The surface covered by the binder was a patch of β-strands and adjoining loops on a YhcH/YjgK/YiaL family protein from a Planctomycetota bacterium. The binder was a 123-residue nanobody, numbered here sequentially rather than by an antibody scheme. Nothing below was measured: structures and outcomes alike were computed.

Target sequence: MILSTLADAHRSAGLHPLFPTVFAWLAAPPALPDGRHALAGDQLAVIVESGVTLPRSAKRLESHRRFIDIQVAVAGGEVMDWAPLAGLAEHTPYHAERDVGFWHDPSNLASVQVRPGWFTIFWPEDAHRPGLHLGSDPAAYRKLVFKIAI

Starting nanobody: QVQLQESGGGLVQAGGSLRLSCTASGRPFSTLDFGWFRQAPGKDREFVAAILSSGSRLDNAGSVKGRFTISRDNAKNTVYLQMNSLKPEDTAVYYCAAWDFSWAIGYEVKFYWGQGTQVTVSS

Predicted structure:
């Protein structure tokens, strides 16, 4: 798992052949409607996501198998929980068509704030719970979720 | 700069239906995103549903999935919440909110809130 700022994105660009393409795209992002947009065949897509934060109790830890996530906060902020996938108890079996599985909470997990201009990177080994309140009140956010084929 | 006025609240029996309305002024309606939120006594404010300027809809699937439908009428500057199959746990003050987004990375989102309308569901 990585948490960084777009100003320091160059430090992460060498971790996958398509990451330089993602960070170049972010230098001048076009205005796109919400939803999934292919950027390079089936290897790279961006999801434009507008949402409202939820309490931790409303969501579960999730993981993916086929794609790496780069999640970029555009407007508003969120809290994300993180735990290593190894040793988690399965809640919902992996669903291949959605590329998602869900997990019970461990006794310990990390929580991070993600503010506009920051990004996270999640590999398949990174269980995560995005879209959580910063405080007790709901807040609106817009983010970009890049899906990069393993 | 955005003024919101809710209406349509009231007393209803469990299993019943209500439609809430929210009129907006102060900024071009078609450029705004809207949401419905609720707060029961002693509870935190809860997201219910949102409708984006694009017409895309979001809901809190865990609490209201399949029962509540948000819509907007840009010609009337009005947002609606259709509430069906009401339960006593839906009793709350319901708030309309508006916000906008920017593609400029670093934008801080601000909600504009209405005054709220009471919904009471009796068993």
């Amino acid at each position: 798992m990585i948490l960084s700022t777009l100003a320091d994105a160059h430090r992460s660009a060498g971790l996958h052949p398509l990451f330089p393409t993602v960070f170049a795209w972010l230098a001048a992002p076009p205005a796109l409607p919400d939803g999934r947009h292919a950027l390079a065949g089936d290897q790279l897509a961006v999801i434009v996501e507008s949402g409202v934060t939820l309490p931790r109790s409303a969501k579960r830890l999730e993981s993916h198998r086929r794609f790496i996530d780069i999640q970029v906060a555009v407007a508003g902020g969120e809290v994300m929980d993180w735990a290593p996938l190894a040793g988690l108890a399965e809640h919902t079996p992996y669903h291949a068509e959605r590329d998602v599985g869900f997990w019970h909470d461990p006794s310990n997990l990390a929580s991070v704030q993600v503010r506009p201009g920051w990004f996270t990177i999640f590999w398949p080994e990174d269980a995560h719970r995005p879209g959580l309140h910063l405080g007790s009140d709901p807040a609106a956010y817009r983010k970009l979720v890049f899906k990069i084929a393993i | 700069q955005v003024q919101l006025q809710e209406s349509g609240g009231g007393l209803v029996q469990a299993g019943g239906s209500l439609r809430l309305s929210c009129t907006a002024s102060g900024r071009p309606f078609s450029t705004l995103d809207f949401g419905w939120f609720r707060q029961a006594p002693g509870k935190d404010r809860e997201f219910v549903a949102a409708i984006l300027s694009s017409g895309s809809r979001l809901d809190n699937a865990g609490s209201v999935k399949g029962r509540f439908t948000i819509s907007r009428d840009n010609a009337k500057n009005t947002v609606y919440l259709q509430m069906n199959s009401l339960k006593p746990e839906d009793t709350a003050v319901y708030y309309c909110a508006a916000w906008d987004f920017s593609w400029a990375i670093g934008y801080e989102v601000k909600f504009y809130w209405g005054q709220g309308t009471q919904v009471t569901v009796s068993s």

The patch included target strand residues S50–V52, V72–A75, G117 and A140–R142, with loops contributing L6, P29, L54, G76, R115, P116 and S136–A139. Each round mutated the best design so far, the incumbent, and was judged against it. Mutations always refer to the binder.

Round 1 combined E108K and V109Y in CDR3. The starting design had no reliable pose, so neither old residue had known contacts. Predicted affinity relative to the incumbent fell. The variant could not be placed with confidence either, and the effects of reversing a charge and adding a ring could not be separated.

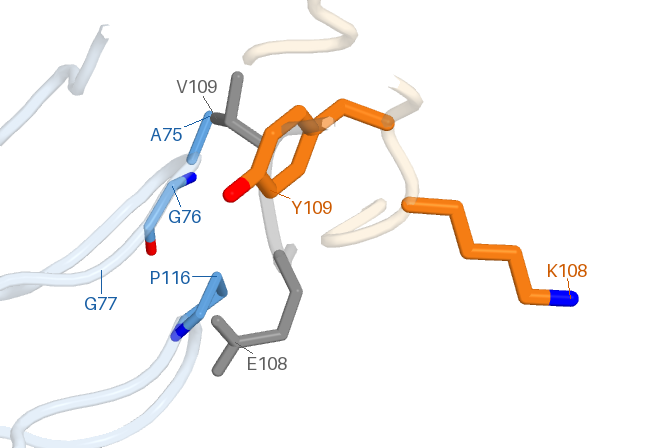
E108K and V109Y near target A75, G76, G77 and P116, with the old binder laid onto the new pose and old side chains in gray, new ones in orange and target residues in blue. These views use one predicted model apiece and draw its polar contacts as dashes; the discussion ignores those that don't recur across predictions.

Round 2 tried V109A, trimming the same unplaced valine to a methyl group. It produced looser predicted binding than the incumbent. The pose remained uncertain, so no lost contact could be identified.

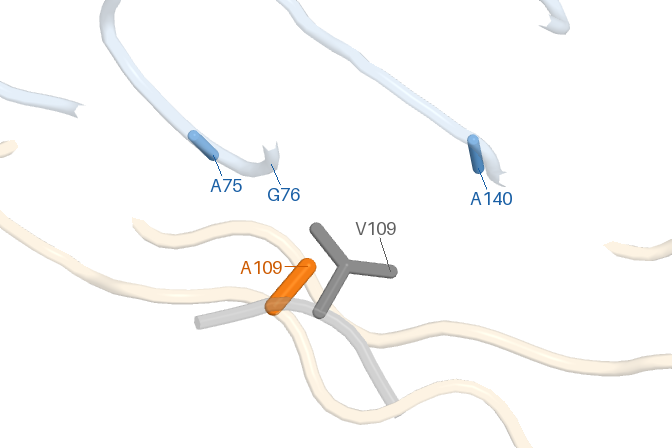
V109A with target A75, G76 and A140.

Round 3 made F111R, exchanging a CDR3 aromatic with no established partner for a long, positive side chain. The prediction marked it as a worse binder. There was again no dependable pose to explain why.

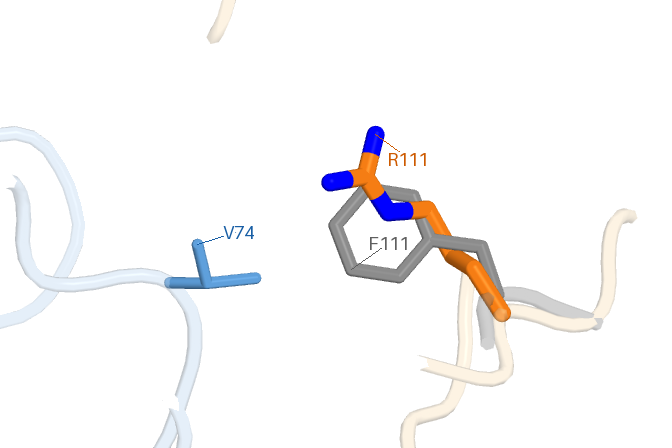
F111R near target V74, with the old binder laid onto the new pose.

Round 4 tested F111I, which kept that position hydrophobic but replaced the flat ring with a branched chain. Introducing it lowered the computed affinity. The interface stayed unresolved, though hydrophobicity alone was apparently no substitute for phenylalanine.

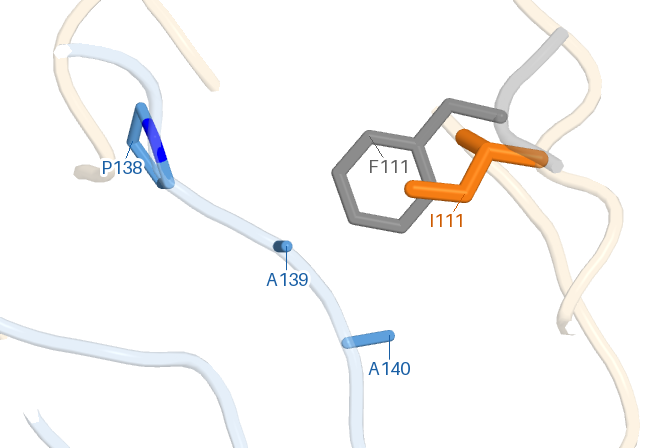
F111I with target P138, A139 and A140.

Round 5 turned to another CDR3 aromatic whose contacts were unknown, with F101E. Against the incumbent, the variant was predicted to bind more weakly. Trading a ring for a carboxylate may have removed useful nonpolar surface, but no trustworthy pose was available to show it.

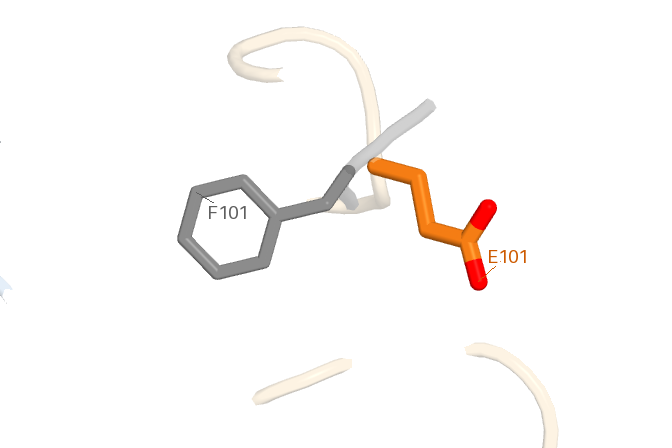
F101E, with the old binder laid onto the new pose and no target residue close enough to draw.

Round 6 placed a neutral amide at the still unlocated position 111, with F111Q. Predicted affinity fell, and the pose stayed uncertain. Charged, aliphatic and polar replacements had all fared worse, suggesting that the ring itself mattered. The starting design remained the incumbent.

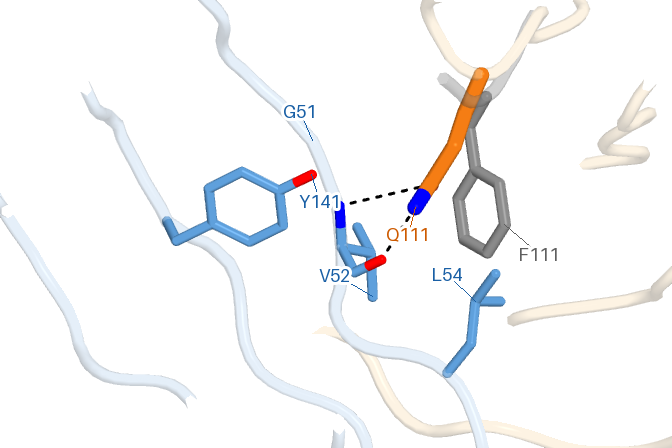
F111Q near target G51, V52, L54 and Y141, with the old binder laid onto the new pose.

Round 7 introduced G106Q, giving a side chain to a CDR3 glycine with no assignable contacts. The mutation produced far tighter predicted binding and was carried forward. A credible pose now appeared, in which Q106 packed against target A75 and hydrogen-bonded, backbone to backbone, with V74 and G76. Since those bonds did not use the glutamine amide, the benefit plausibly came from added packing and a less flexible loop.

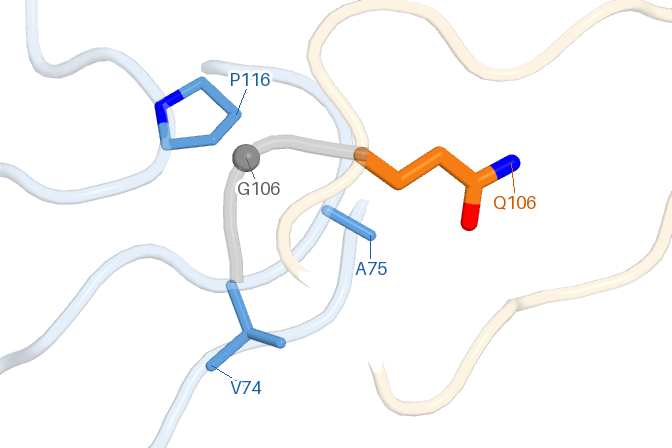
G106Q with target V74, A75 and P116.

Round 8 made Y107T at the next CDR3 position, where the tyrosine rested against target P116. The prediction was for a far worse binder. Threonine only grazed G76 and P116. Aromatic rings stack well on proline, and the short replacement probably could not cover the same surface.

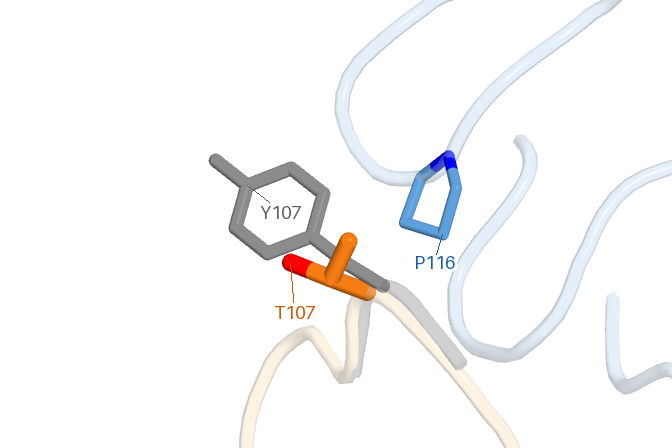
Y107T with target P116.

Round 9 tried A104R, at a CDR3 alanine that merely brushed target V74. Introducing it sharply lowered the predicted affinity. Arginine made equally marginal contact with V74, while binder W103 gained packing against V48. These contacts did not explain so large a loss.

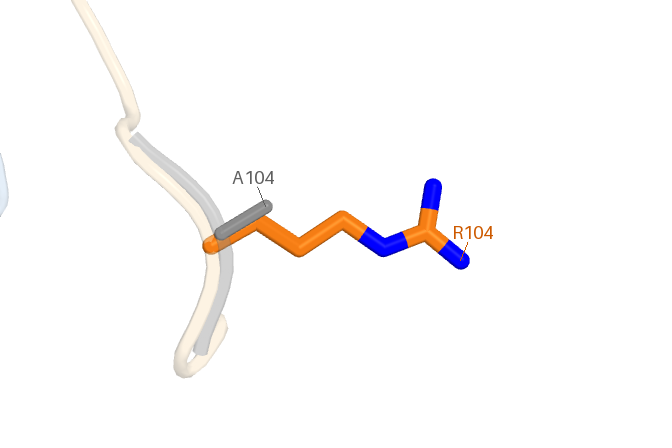
A104R, with no target residue close enough to draw.

Round 10 tested Q106F, replacing the glutamine that lay against target A75 and bonded through its backbone to V74 and G76. The variant was predicted to bind more tightly and became the incumbent. F106 packed among L6, A73, V74, P116 and G117, a largely nonpolar group that likely suited a ring better than an amide.

The surroundings rearranged too. Binder R45, in the framework, gained a salt bridge to target D137, and W103 settled against P29 and P30. Binder I105 and Y107 left P116, and N60 left L54, so the gain may have reflected a reseated interface as well as the ring's own packing.

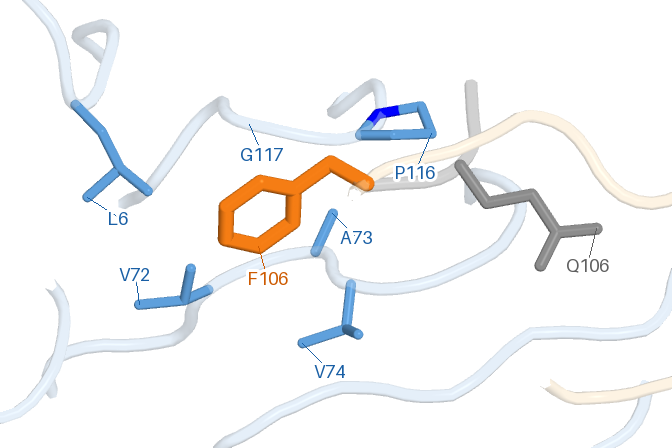
Q106F with target L6, V72, A73, V74, P116 and G117, with the old binder laid onto the new pose.

Round 11 moved to CDR2 with L58T, where the leucine lay against target G51. Predicted affinity fell steeply. Threonine made only glancing contact with S50, and in CDR3, W103 lost its packing on P29 and L144 while F106 lost A73. A glycine leaves the strand's backbone exposed, and leucine probably had the reach to cover it where the shorter, more polar threonine did not.

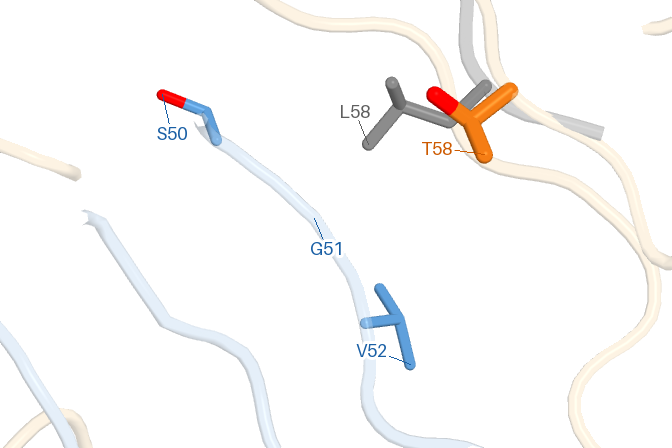
L58T with target S50, G51 and V52.

Round 12 paired W103Y with A104R in CDR3. The tryptophan had hydrogen-bonded to the backbone of target P29 and P30 and packed against both, along with A31, V74, R142 and L144. The alanine had no persistent contact. Together the mutations produced tighter predicted binding, and both were carried forward.

Neither Y103 nor R104 touched the target consistently, so the contacts did not account for the gain. A104R alone had done badly in an earlier background and W103Y was never tested alone, leaving the credit with the pair. The tryptophan's extensive contacts had evidently been dispensable.

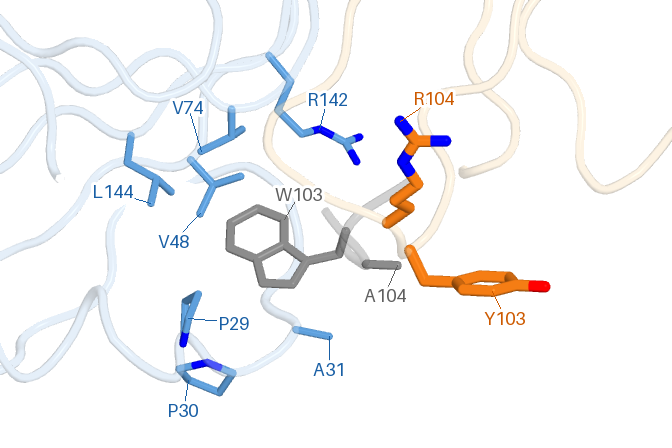
W103Y and A104R with target P29, P30, A31, V48, V74, R142 and L144.

Round 13 combined F101Y and E108A. Binder F101 sat among target S50, A75, A140, Y141 and R142, while E108 formed a salt bridge with R115 and leaned on P116. The double mutant was predicted to be a far worse binder, and it could no longer be placed reliably. The added hydroxyl may have crowded a snug site, or losing the charge pair may have released the loop. This round could not distinguish the two.

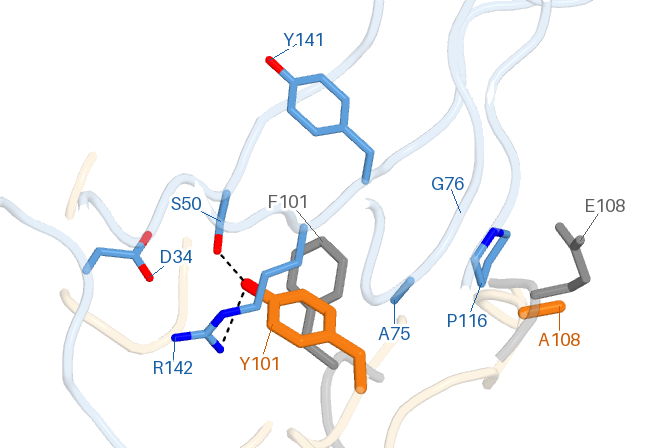
F101Y and E108A with target D34, S50, A75, G76, P116, Y141 and R142.

Round 14 joined L58T to F111L. The CDR2 leucine still covered target G51, and the CDR3 phenylalanine lay over A139 and A140. Introducing both greatly lowered the computed affinity, and no dependable pose remained. L58T had already been damaging alone and might have sufficed here, so the cost of F111L was unknown, although the outcome fitted the earlier preference for a ring at 111.

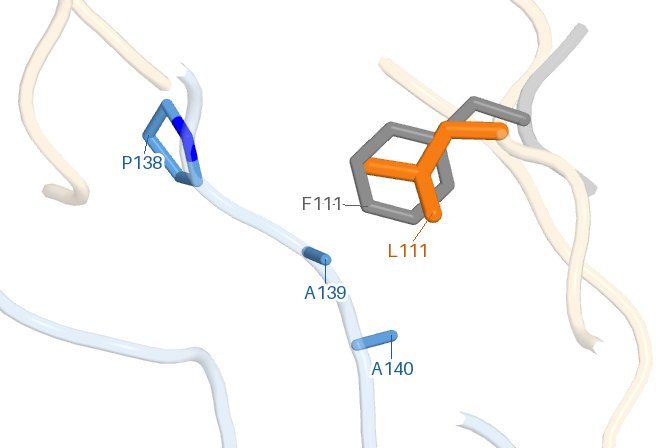
F111L with target P138, A139 and A140.

Round 15 restored the starting glycine with F106G. The phenylalanine had packed against target L6, V74, P116 and G117 and shared a backbone hydrogen bond with V74. Against the incumbent, the variant was predicted to bind far more weakly.

Glycine kept the hydrogen bond but none of that packing, and binder F101 lost touch with A75. New contacts from binder L52 to target S50, N60 to L54 and Y103 to A31 did not compensate. The backbone bond was apparently insufficient without a side chain to fill the space and steady the loop.

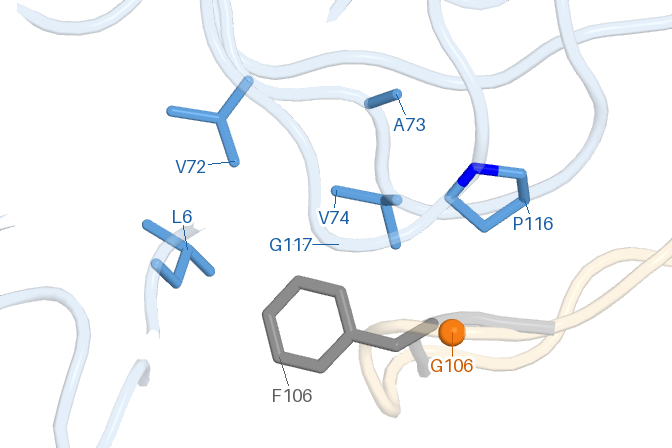
F106G with target L6, V72, A73, V74, P116 and G117.

Round 16 made F106G together with Y107E. F106 had the contacts just described, while Y107 packed against target A75 and held the backbone hydrogen bonds to V74 and G76 once made by Q106. Predicted affinity fell steeply.

The pose shifted, and neither new residue kept a lasting contact. Binder R45 lost its salt bridge to D137, and E108 came away from P116. F106G was already costly alone, so the share due to Y107E was unclear, though the wider disruption suggested that the tyrosine had helped to seat the loop.

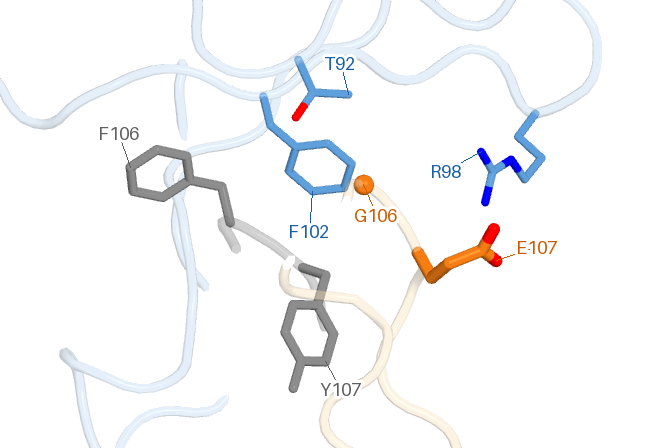
F106G and Y107E near target T92, R98 and F102, with the old binder laid onto the new pose.

The best design overall was the one from round 12, which differed from the start by W103Y, A104R and G106F. It had a confidently modelled interface and was predicted to bind far better than the starting nanobody.

Final sequence: QVQLQESGGGLVQAGGSLRLSCTASGRPFSTLDFGWFRQAPGKDREFVAAILSSGSRLDNAGSVKGRFTISRDNAKNTVYLQMNSLKPEDTAVYYCAAWDFSYRIFYEVKFYWGQGTQVTVSS

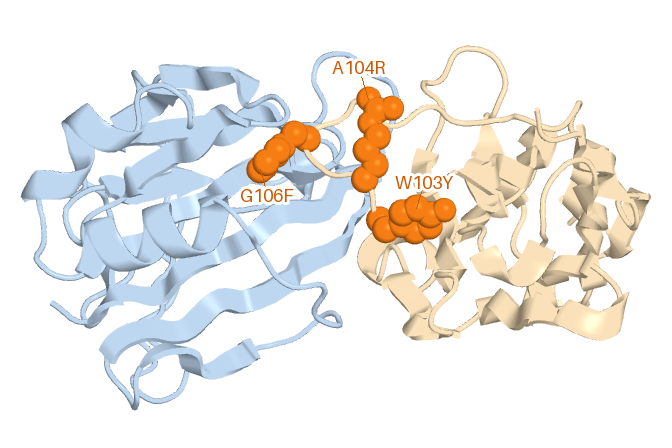
The whole final complex, with the target in pale blue, the binder in pale orange and side chains that differ from the start as orange spheres.

The predictions favored a binder that laid large, mostly aromatic side chains over the target's small and nonpolar residues. The clearest case was binder position 106, against target L6, V74, P116 and G117, where phenylalanine outperformed both glutamine and glycine. They also favored keeping tyrosine at 107, with its backbone paired to V74 and G76, phenylalanine at 101 beside A140–R142, phenylalanine at 111 over A139 and A140, and leucine at 58 over G51.

Other modelled contacts were never tested individually in a reliable pose. Binder F37 and F47 covered target V52 and P138, W99 met V52 and A140, I105 touched P29, and V109 lay against A75 and G76. Salt bridges from binder R45 to target D137 and from E108 to R115 argued for preserving those charges. Y103 and R104 were favored only as a pair.

The predictions disfavored glycine at 106, smaller or polar replacements at 58, 101, 107 and 111, shortening V109, and A104R alongside W103 in the one background where that was tried.